Mutating a minibinder against a DUF1330 domain-containing protein

The target was a DUF1330 domain-containing protein from Synechococcales.

Target sequence: MIRTTLTATTLALGSLAVPAMASDNSGVCSQNPVVMVVDGVTNDRQQMTIYGQALKESGLHQHAGSYYLNDPRPLRILEGNRDQNHVTLLINFPSECAAIDFWNSPIYRQKIKPLRKDAGDYTIELYRLL

Starting binder sequence: GYKDSEEYIERMQKLSEYLKKNPEASKEFNEILDKDPEKFSADDKDFAKLLLELSENTGLSAPELLPVFAAAAMFA

Predicted structure:
Amino acid sequence: MIRTTLTATTLALGSLAVPAMASDNSGVCSQNPVVMVVDGVTNDRQQMTIYGQALKESGLHQHAGSYYLNDPRPLRILEGNRDQNHVTLLINFPSECAAIDFWNSPIYRQKIKPLRKDAGDYTIELYRLL
Amino acid sequence: GYKDSEEYIERMQKLSEYLKKNPEASKEFNEILDKDPEKFSADDKDFAKLLLELSENTGLSAPELLPVFAAAAMFA
Repeated sequence: MIRTTLTATTLALGSLAVPAMASDNSGVCSQNPVVMVVDGVTNDRQQMTIYGQALKESGLHQHAGSYYLNDPRPLRILEGNRDQNHVTLLINFPSECAAIDFWNSPIYRQKIKPLRKDAGDYTIELYRLL
Repeated sequence: GYKDSEEYIERMQKLSEYLKKNPEASKEFNEILDKDPEKFSADDKDFAKLLLELSENTGLSAPELLPVFAAAAMFA
């Protein structure tokens, strides 16, 4: 009798590995402790000083449970050169969620962060503590 | 908390804007930032005059302005 034929149109859709991508707004933040690393060059010390004092008096770090881990000046340079206006700050946060809430808070984004606009060239990153 | 500080933050924004628009005040501000905090004195007439100028144009009181000058080390 009648037979055949397979017509399986199996699309070879590779499932792309999506979760390996860096993700700053993509979902659930970690409850694990992180360090925020601020690294770069201060171009306008006056504005950064005003920004820093405004941030200090805002209480936003205290609210987030975060604190600075280091002095802005290196204790010692073991190798290489460092510009005098280079800033490296390490800020402990109790979780990635706390750091994201700090970064996205309305008072930080709308009132405090603008005080440092164009005042320096910084990279700001979150690192997991081991 | 930090929400009670919004008026302070707005006055700090005014300080930033005022200094951008007033180069002589900005120069005096920066000269103070460069001093050792142990070396400037409340009886310095030029410092007192600057504090009054900034207070009148920003709404920051002198007690609110003094810590700004003490905070400079973080970004030095």

All structures and binding effects described here were computed, not measured.

1. The first mutant combined Tyr2Arg and Leu33Phe. Binder Tyr2 lay against target Leu60 and Ile107, while Leu33 touched target Thr49 and hydrogen-bonded through its backbone to Arg45. Predicted affinity was maintained, and the starting design remained the running best. Arg2 found no lasting partner, and Phe33 traded the hydrogen bond for packing against target Arg45, Gln46 and Thr49. The two effects may have been small, or may have cancelled.

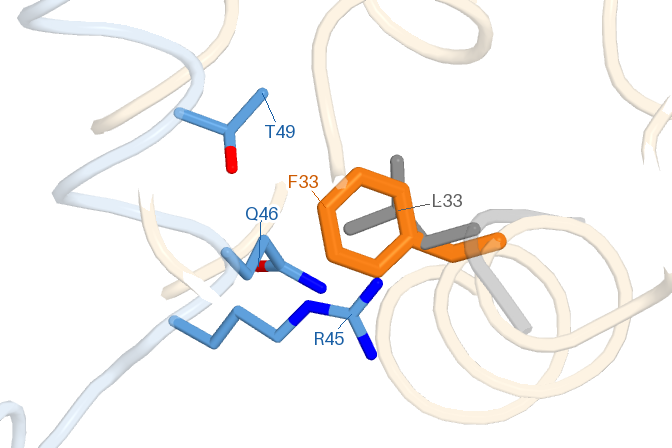
Leu33Phe beside target Arg45, Gln46 and Thr49, with the old side chain gray, the new one orange and target residues blue. Each close-up shows one of several predicted models, with close polar atoms joined by dashes; a bond that most other predictions lack is treated as absent in the text.

2. Phe29Leu replaced a ring in binder helix 2 that rested on target Gln46. Its predicted effect was to weaken binding, and it was dropped. Leu29 still reached Gln46, but the smaller side chain probably covered the glutamine less well than the flat ring had.

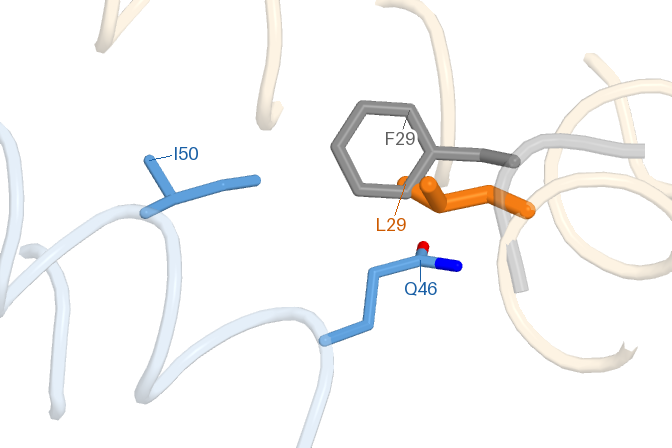
Phe29Leu with target Gln46 and Ile50.

3. Glu6Asp and Ala73Met changed binder residues that only grazed target Ile107 and Pro72, respectively. The mutant was modelled as equivalent to the running best and was not kept. Asp6 formed a salt bridge with target Lys111, while Met73, despite its length, still only brushed Pro72.

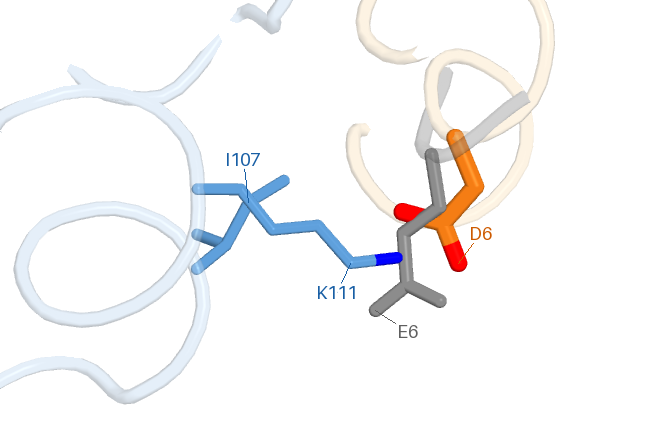
Glu6Asp with target Ile107 and Lys111.

4. Ile9Glu altered a helix 1 residue nestled against target Ile107, Lys111 and Ile112. Predicted affinity fell sharply relative to the running best, so Ile9 stayed. Glu9 still met Lys111 and Ile112 but lost Ile107, and binder Asn30 lost its hydrogen bond to target Gln46. Burying a carboxylate among hydrophobic side chains was probably costly, even with a lysine nearby.

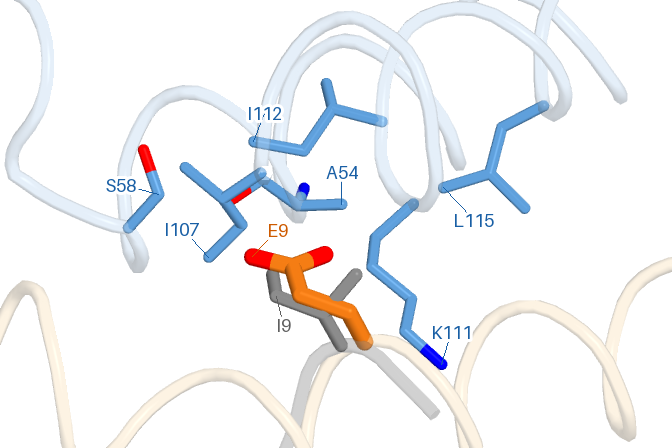
Ile9Glu among target Ala54, Ser58, Ile107, Lys111, Ile112 and Leu115.

5. Met74Gln put a polar amide in helix 4, where methionine had contacted target Tyr68 and Leu89. The mutation was predicted to spare affinity and was not adopted. Gln74 gave up both contacts and only skimmed target Pro72, suggesting that this packing contributed little.

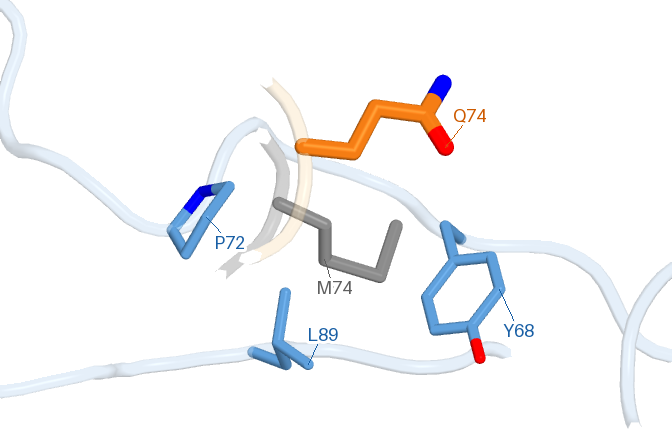
Met74Gln with target Tyr68, Pro72 and Leu89.

6. Ser26Ala removed a helix 2 hydroxyl that hydrogen-bonded to target Gln46. Computed binding was diminished by it, and serine was retained. Ala26 hardly reached Gln46, and binder Met74 slipped off target Leu89. Since that packing had seemed dispensable in mutant 5, the missing hydrogen bond was the likelier cause.

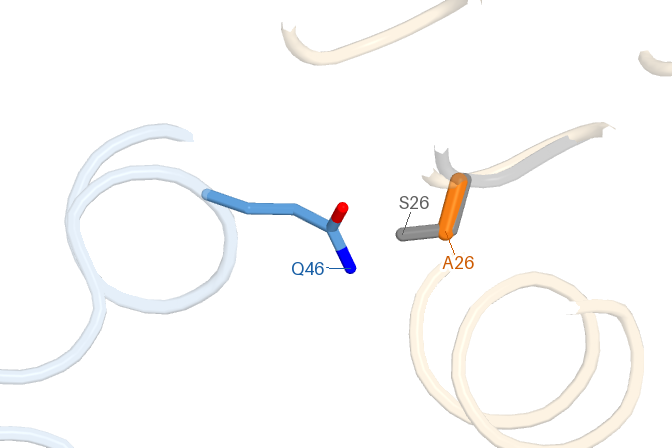
Ser26Ala with target Gln46.

7. Glu6Asp, now alone, shortened the helix 1 side chain that brushed target Ile107. The mutant's predicted affinity was maintained, and the running best stood. Asp6 again paired with target Lys111. Exposed salt bridges often gain little over contact with water, and binder Glu10 already engaged this lysine, which may explain the result.

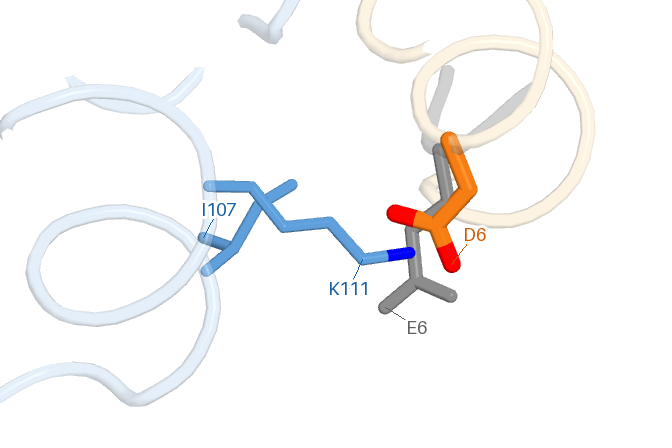
Glu6Asp with target Ile107 and Lys111.

8. Gln13Ile came with Ala76Gln. In helix 1, Gln13 hydrogen-bonded to the backbone of target Lys111 and touched Leu115, while the binder's terminal Ala76 leaned on target Arg45. Their predicted effect was to strengthen binding, and this mutant became the running best. Ile13 lay against Lys111 and Leu115 without the hydrogen bond, and Gln76 stayed on Arg45. Among other shifts, the backbone of binder Ala72 gained a hydrogen bond to Arg45, and binder Phe75 reached target Thr49. Isoleucine may have suited the nonpolar surface around Leu115, but neither mutation was tested alone.

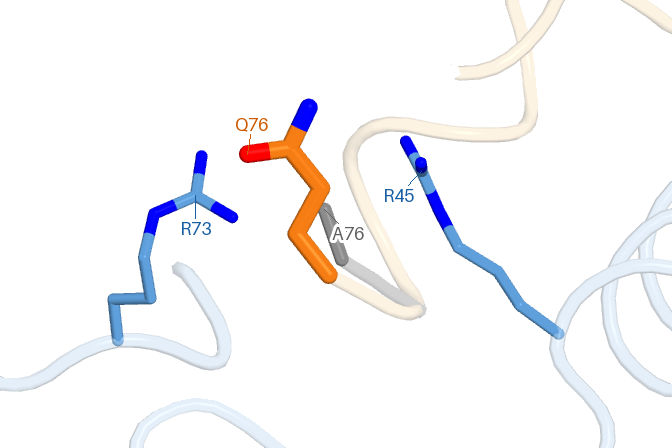
Ala76Gln with target Arg45 and Arg73.

9. Ala71Met lengthened a helix 4 residue that scarcely reached target Thr49 and Gln53. The mutant was modelled as an improved binder and became the running best. Met71 stretched along the target helix over Thr49, Gly52, Gln53 and Lys56, and binder Met74 regained target Leu89. Glycine leaves a hollow on a helix surface, and the flexible methionine probably filled the one at Gly52.

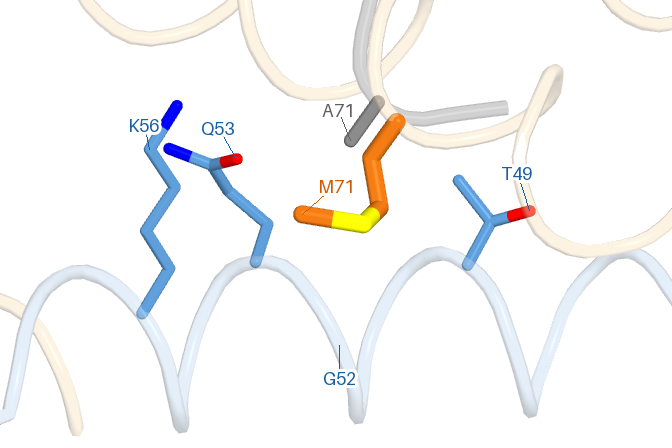
Ala71Met with target Thr49, Gly52, Gln53 and Lys56.

10. Val68His changed a helix 4 residue that sat against target Gln53. Relative to the running best, predicted affinity fell steeply, and valine was kept. His68 touched target Thr49, Ile50 and Gln53, and hydrogen bonds appeared elsewhere, so the contacts did not explain the loss. A bulky polar ring may have fitted poorly in a space suited to valine.

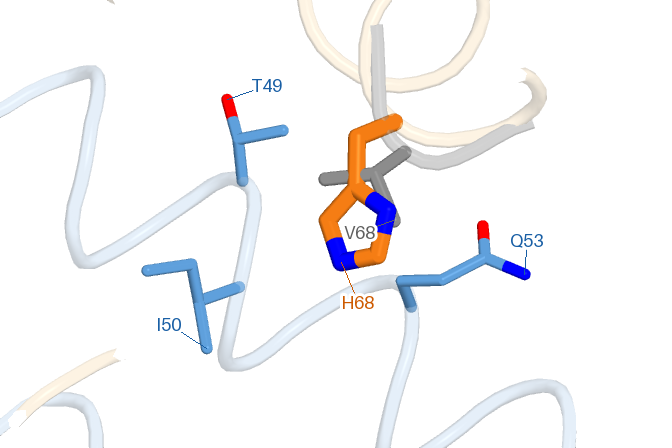
Val68His with target Thr49, Ile50 and Gln53.

11. Met12Val was paired with Val68Lys. Met12, in helix 1, covered target Ile50, Gln53 and Ala54, and binder Val68 also met Gln53. The mutations were predicted to compromise affinity severely and were discarded. The binder could not be placed reliably on the target, so no new contacts could be read. Mutant 10 made a large polar residue at position 68 a plausible cause, though Val12 could have contributed.

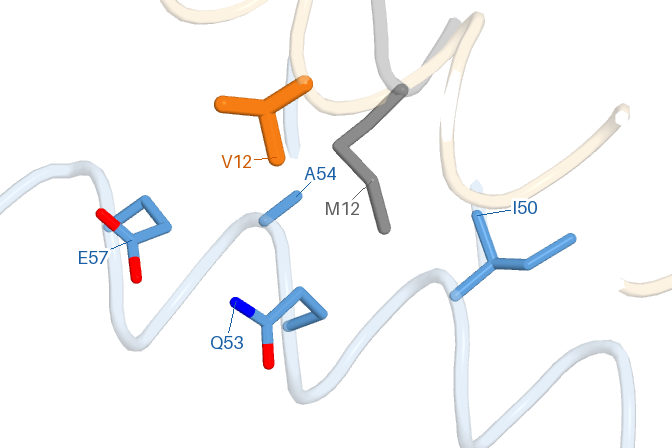
Met12Val with target Ile50, Gln53, Ala54 and Glu57.

12. Pro67Ala replaced a helix 4 proline in glancing contact with target Gln53. Modelled binding was essentially unaffected, and the running best stood. Ala67 touched Gln53 just as lightly, as might be expected at the edge of an interface.

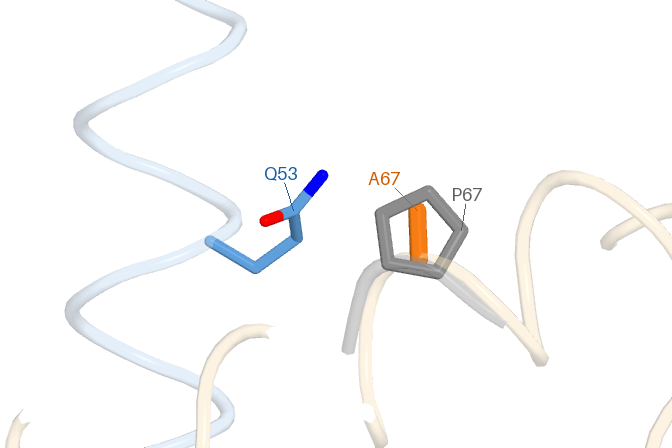
Pro67Ala with target Gln53.

13. Lys3Ile and Tyr8Phe both lay in helix 1, where Lys3 had no regular target partner and Tyr8 rested on target Glu57. Predicted affinity was maintained, and neither was carried forward. Ile3 stayed clear of the target, while Phe8 kept Glu57 and added Gln53, apparently doing much the same job as tyrosine.

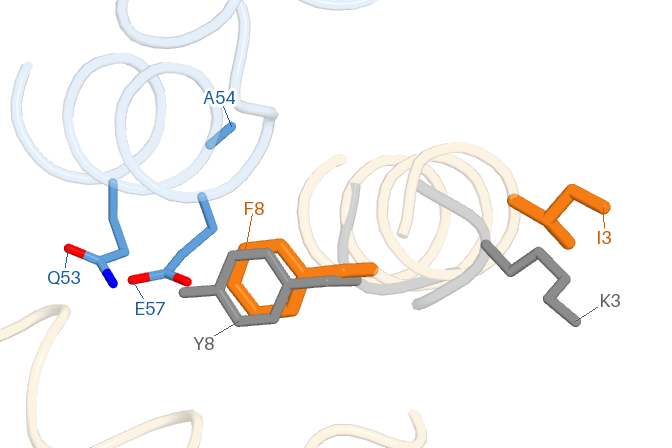
Tyr8Phe and Lys3Ile, with target Gln53, Ala54 and Glu57.

14. Lys45Pro changed a residue in binder helix 3 that made no persistent contact with the target. It was predicted to leave binding as it was, and was not kept. Pro45 likewise stayed off the target. Proline can disrupt helices, but any disturbance here seemed not to reach the interface.

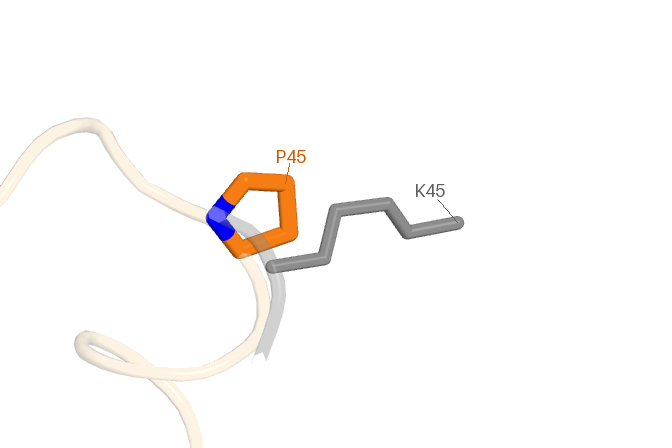
Lys45Pro, with no target residue near enough to be drawn.

15. Ala72Gly removed a methyl group from the helix 4 residue whose backbone hydrogen-bonded to target Arg45. The mutant was modelled as equivalent to the running best, which stayed in place. Gly72 preserved the bond, which needed no side chain, although binder Leu33 lost its packing against target Gln46.

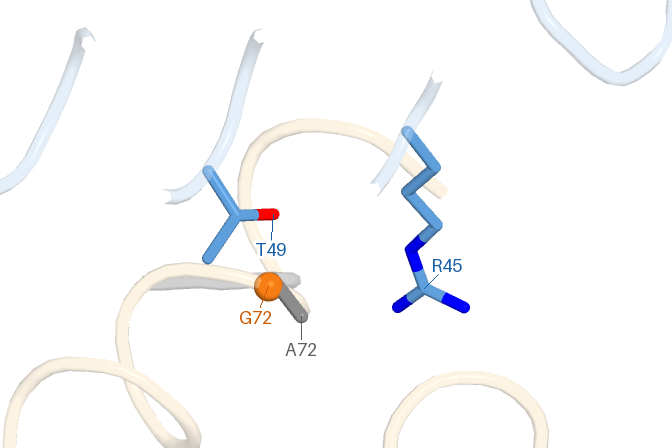
Ala72Gly with target Arg45 and Thr49.

16. Tyr8Phe, on its own, took the hydroxyl off the binder ring lying against target Glu57. Predicted affinity stayed level with the running best, and tyrosine remained. Phe8 again contacted target Gln53 and Glu57, suggesting that the hydroxyl was dispensable.

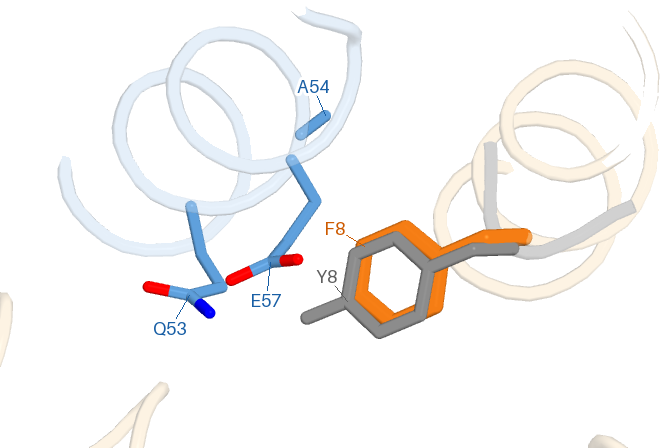
Tyr8Phe with target Gln53, Ala54 and Glu57.

17. Ser5Pro and Met12Ser altered helix 1, where Ser5 touched target Ser58 and Met12 spanned target Ile50, Gln53 and Ala54. The pair was predicted to spare affinity and was not adopted. Pro5 kept Ser58, but Ser12 only grazed target Ile50, Ala54 and Leu115. Binder Tyr8 picked up Gln53 and Ala54, and binder Pro67 also met Gln53, so neighbours may have compensated for the missing methionine.

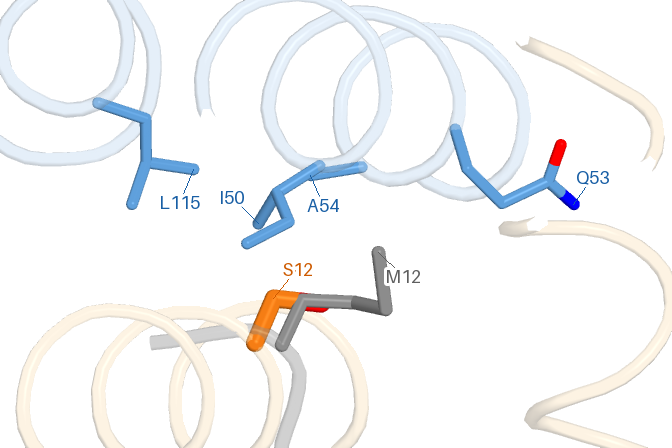
Met12Ser with target Ile50, Gln53, Ala54 and Leu115.

18. Leu33Ile moved the branch point of a helix 2 residue that touched target Gln46 and hydrogen-bonded through its backbone to Arg45. Computed binding was about the same, and leucine stayed. Ile33 kept the hydrogen bond and shifted its packing to Arg45, probably an even exchange.

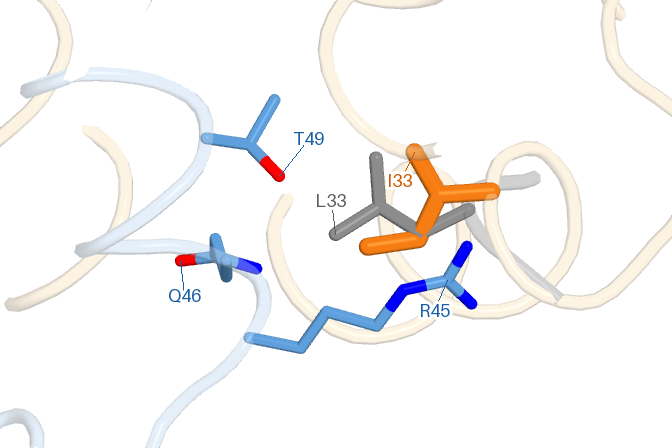
Leu33Ile with target Arg45, Gln46 and Thr49.

The best design overall was mutant 9, which carried Gln13Ile, Ala71Met and Ala76Gln. It was predicted to bind far better than the starting design, and its interface was modelled with confidence.

Final binder sequence: GYKDSEEYIERMIKLSEYLKKNPEASKEFNEILDKDPEKFSADDKDFAKLLLELSENTGLSAPELLPVFAMAAMFQ

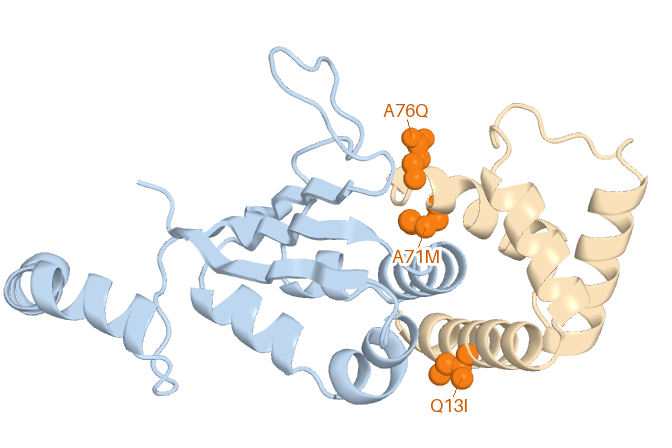
The final complex, with the target pale blue, the binder pale orange and the side chains that differ from the start as orange spheres.

The predictions favored a binder that covered the target helix from Arg45 to Ser58 and the patch formed by Ile107, Lys111, Ile112 and Leu115. On that patch, they favored hydrophobic isoleucine at binder position 9, and Ile13 when introduced together with Gln76 near target Arg45. Along the helix, they favored a long, flexible methionine at binder position 71 over target Gly52 and a compact valine at 68 against target Gln53. Target Gln46 was best served by a hydrogen-bonding serine at binder position 26 and an aromatic ring at 29.

Binder positions 2, 3, 5, 6, 8, 33, 45, 67, 72, 73 and 74 tolerated the substitutions tried, and position 12 accepted serine alongside Pro5. The changes to avoid were a negative charge at 9, loss of the hydroxyl at 26, a smaller aliphatic residue at 29 and a bulky polar residue at 68. An added salt bridge or extra contacts did not by themselves ensure stronger predicted binding.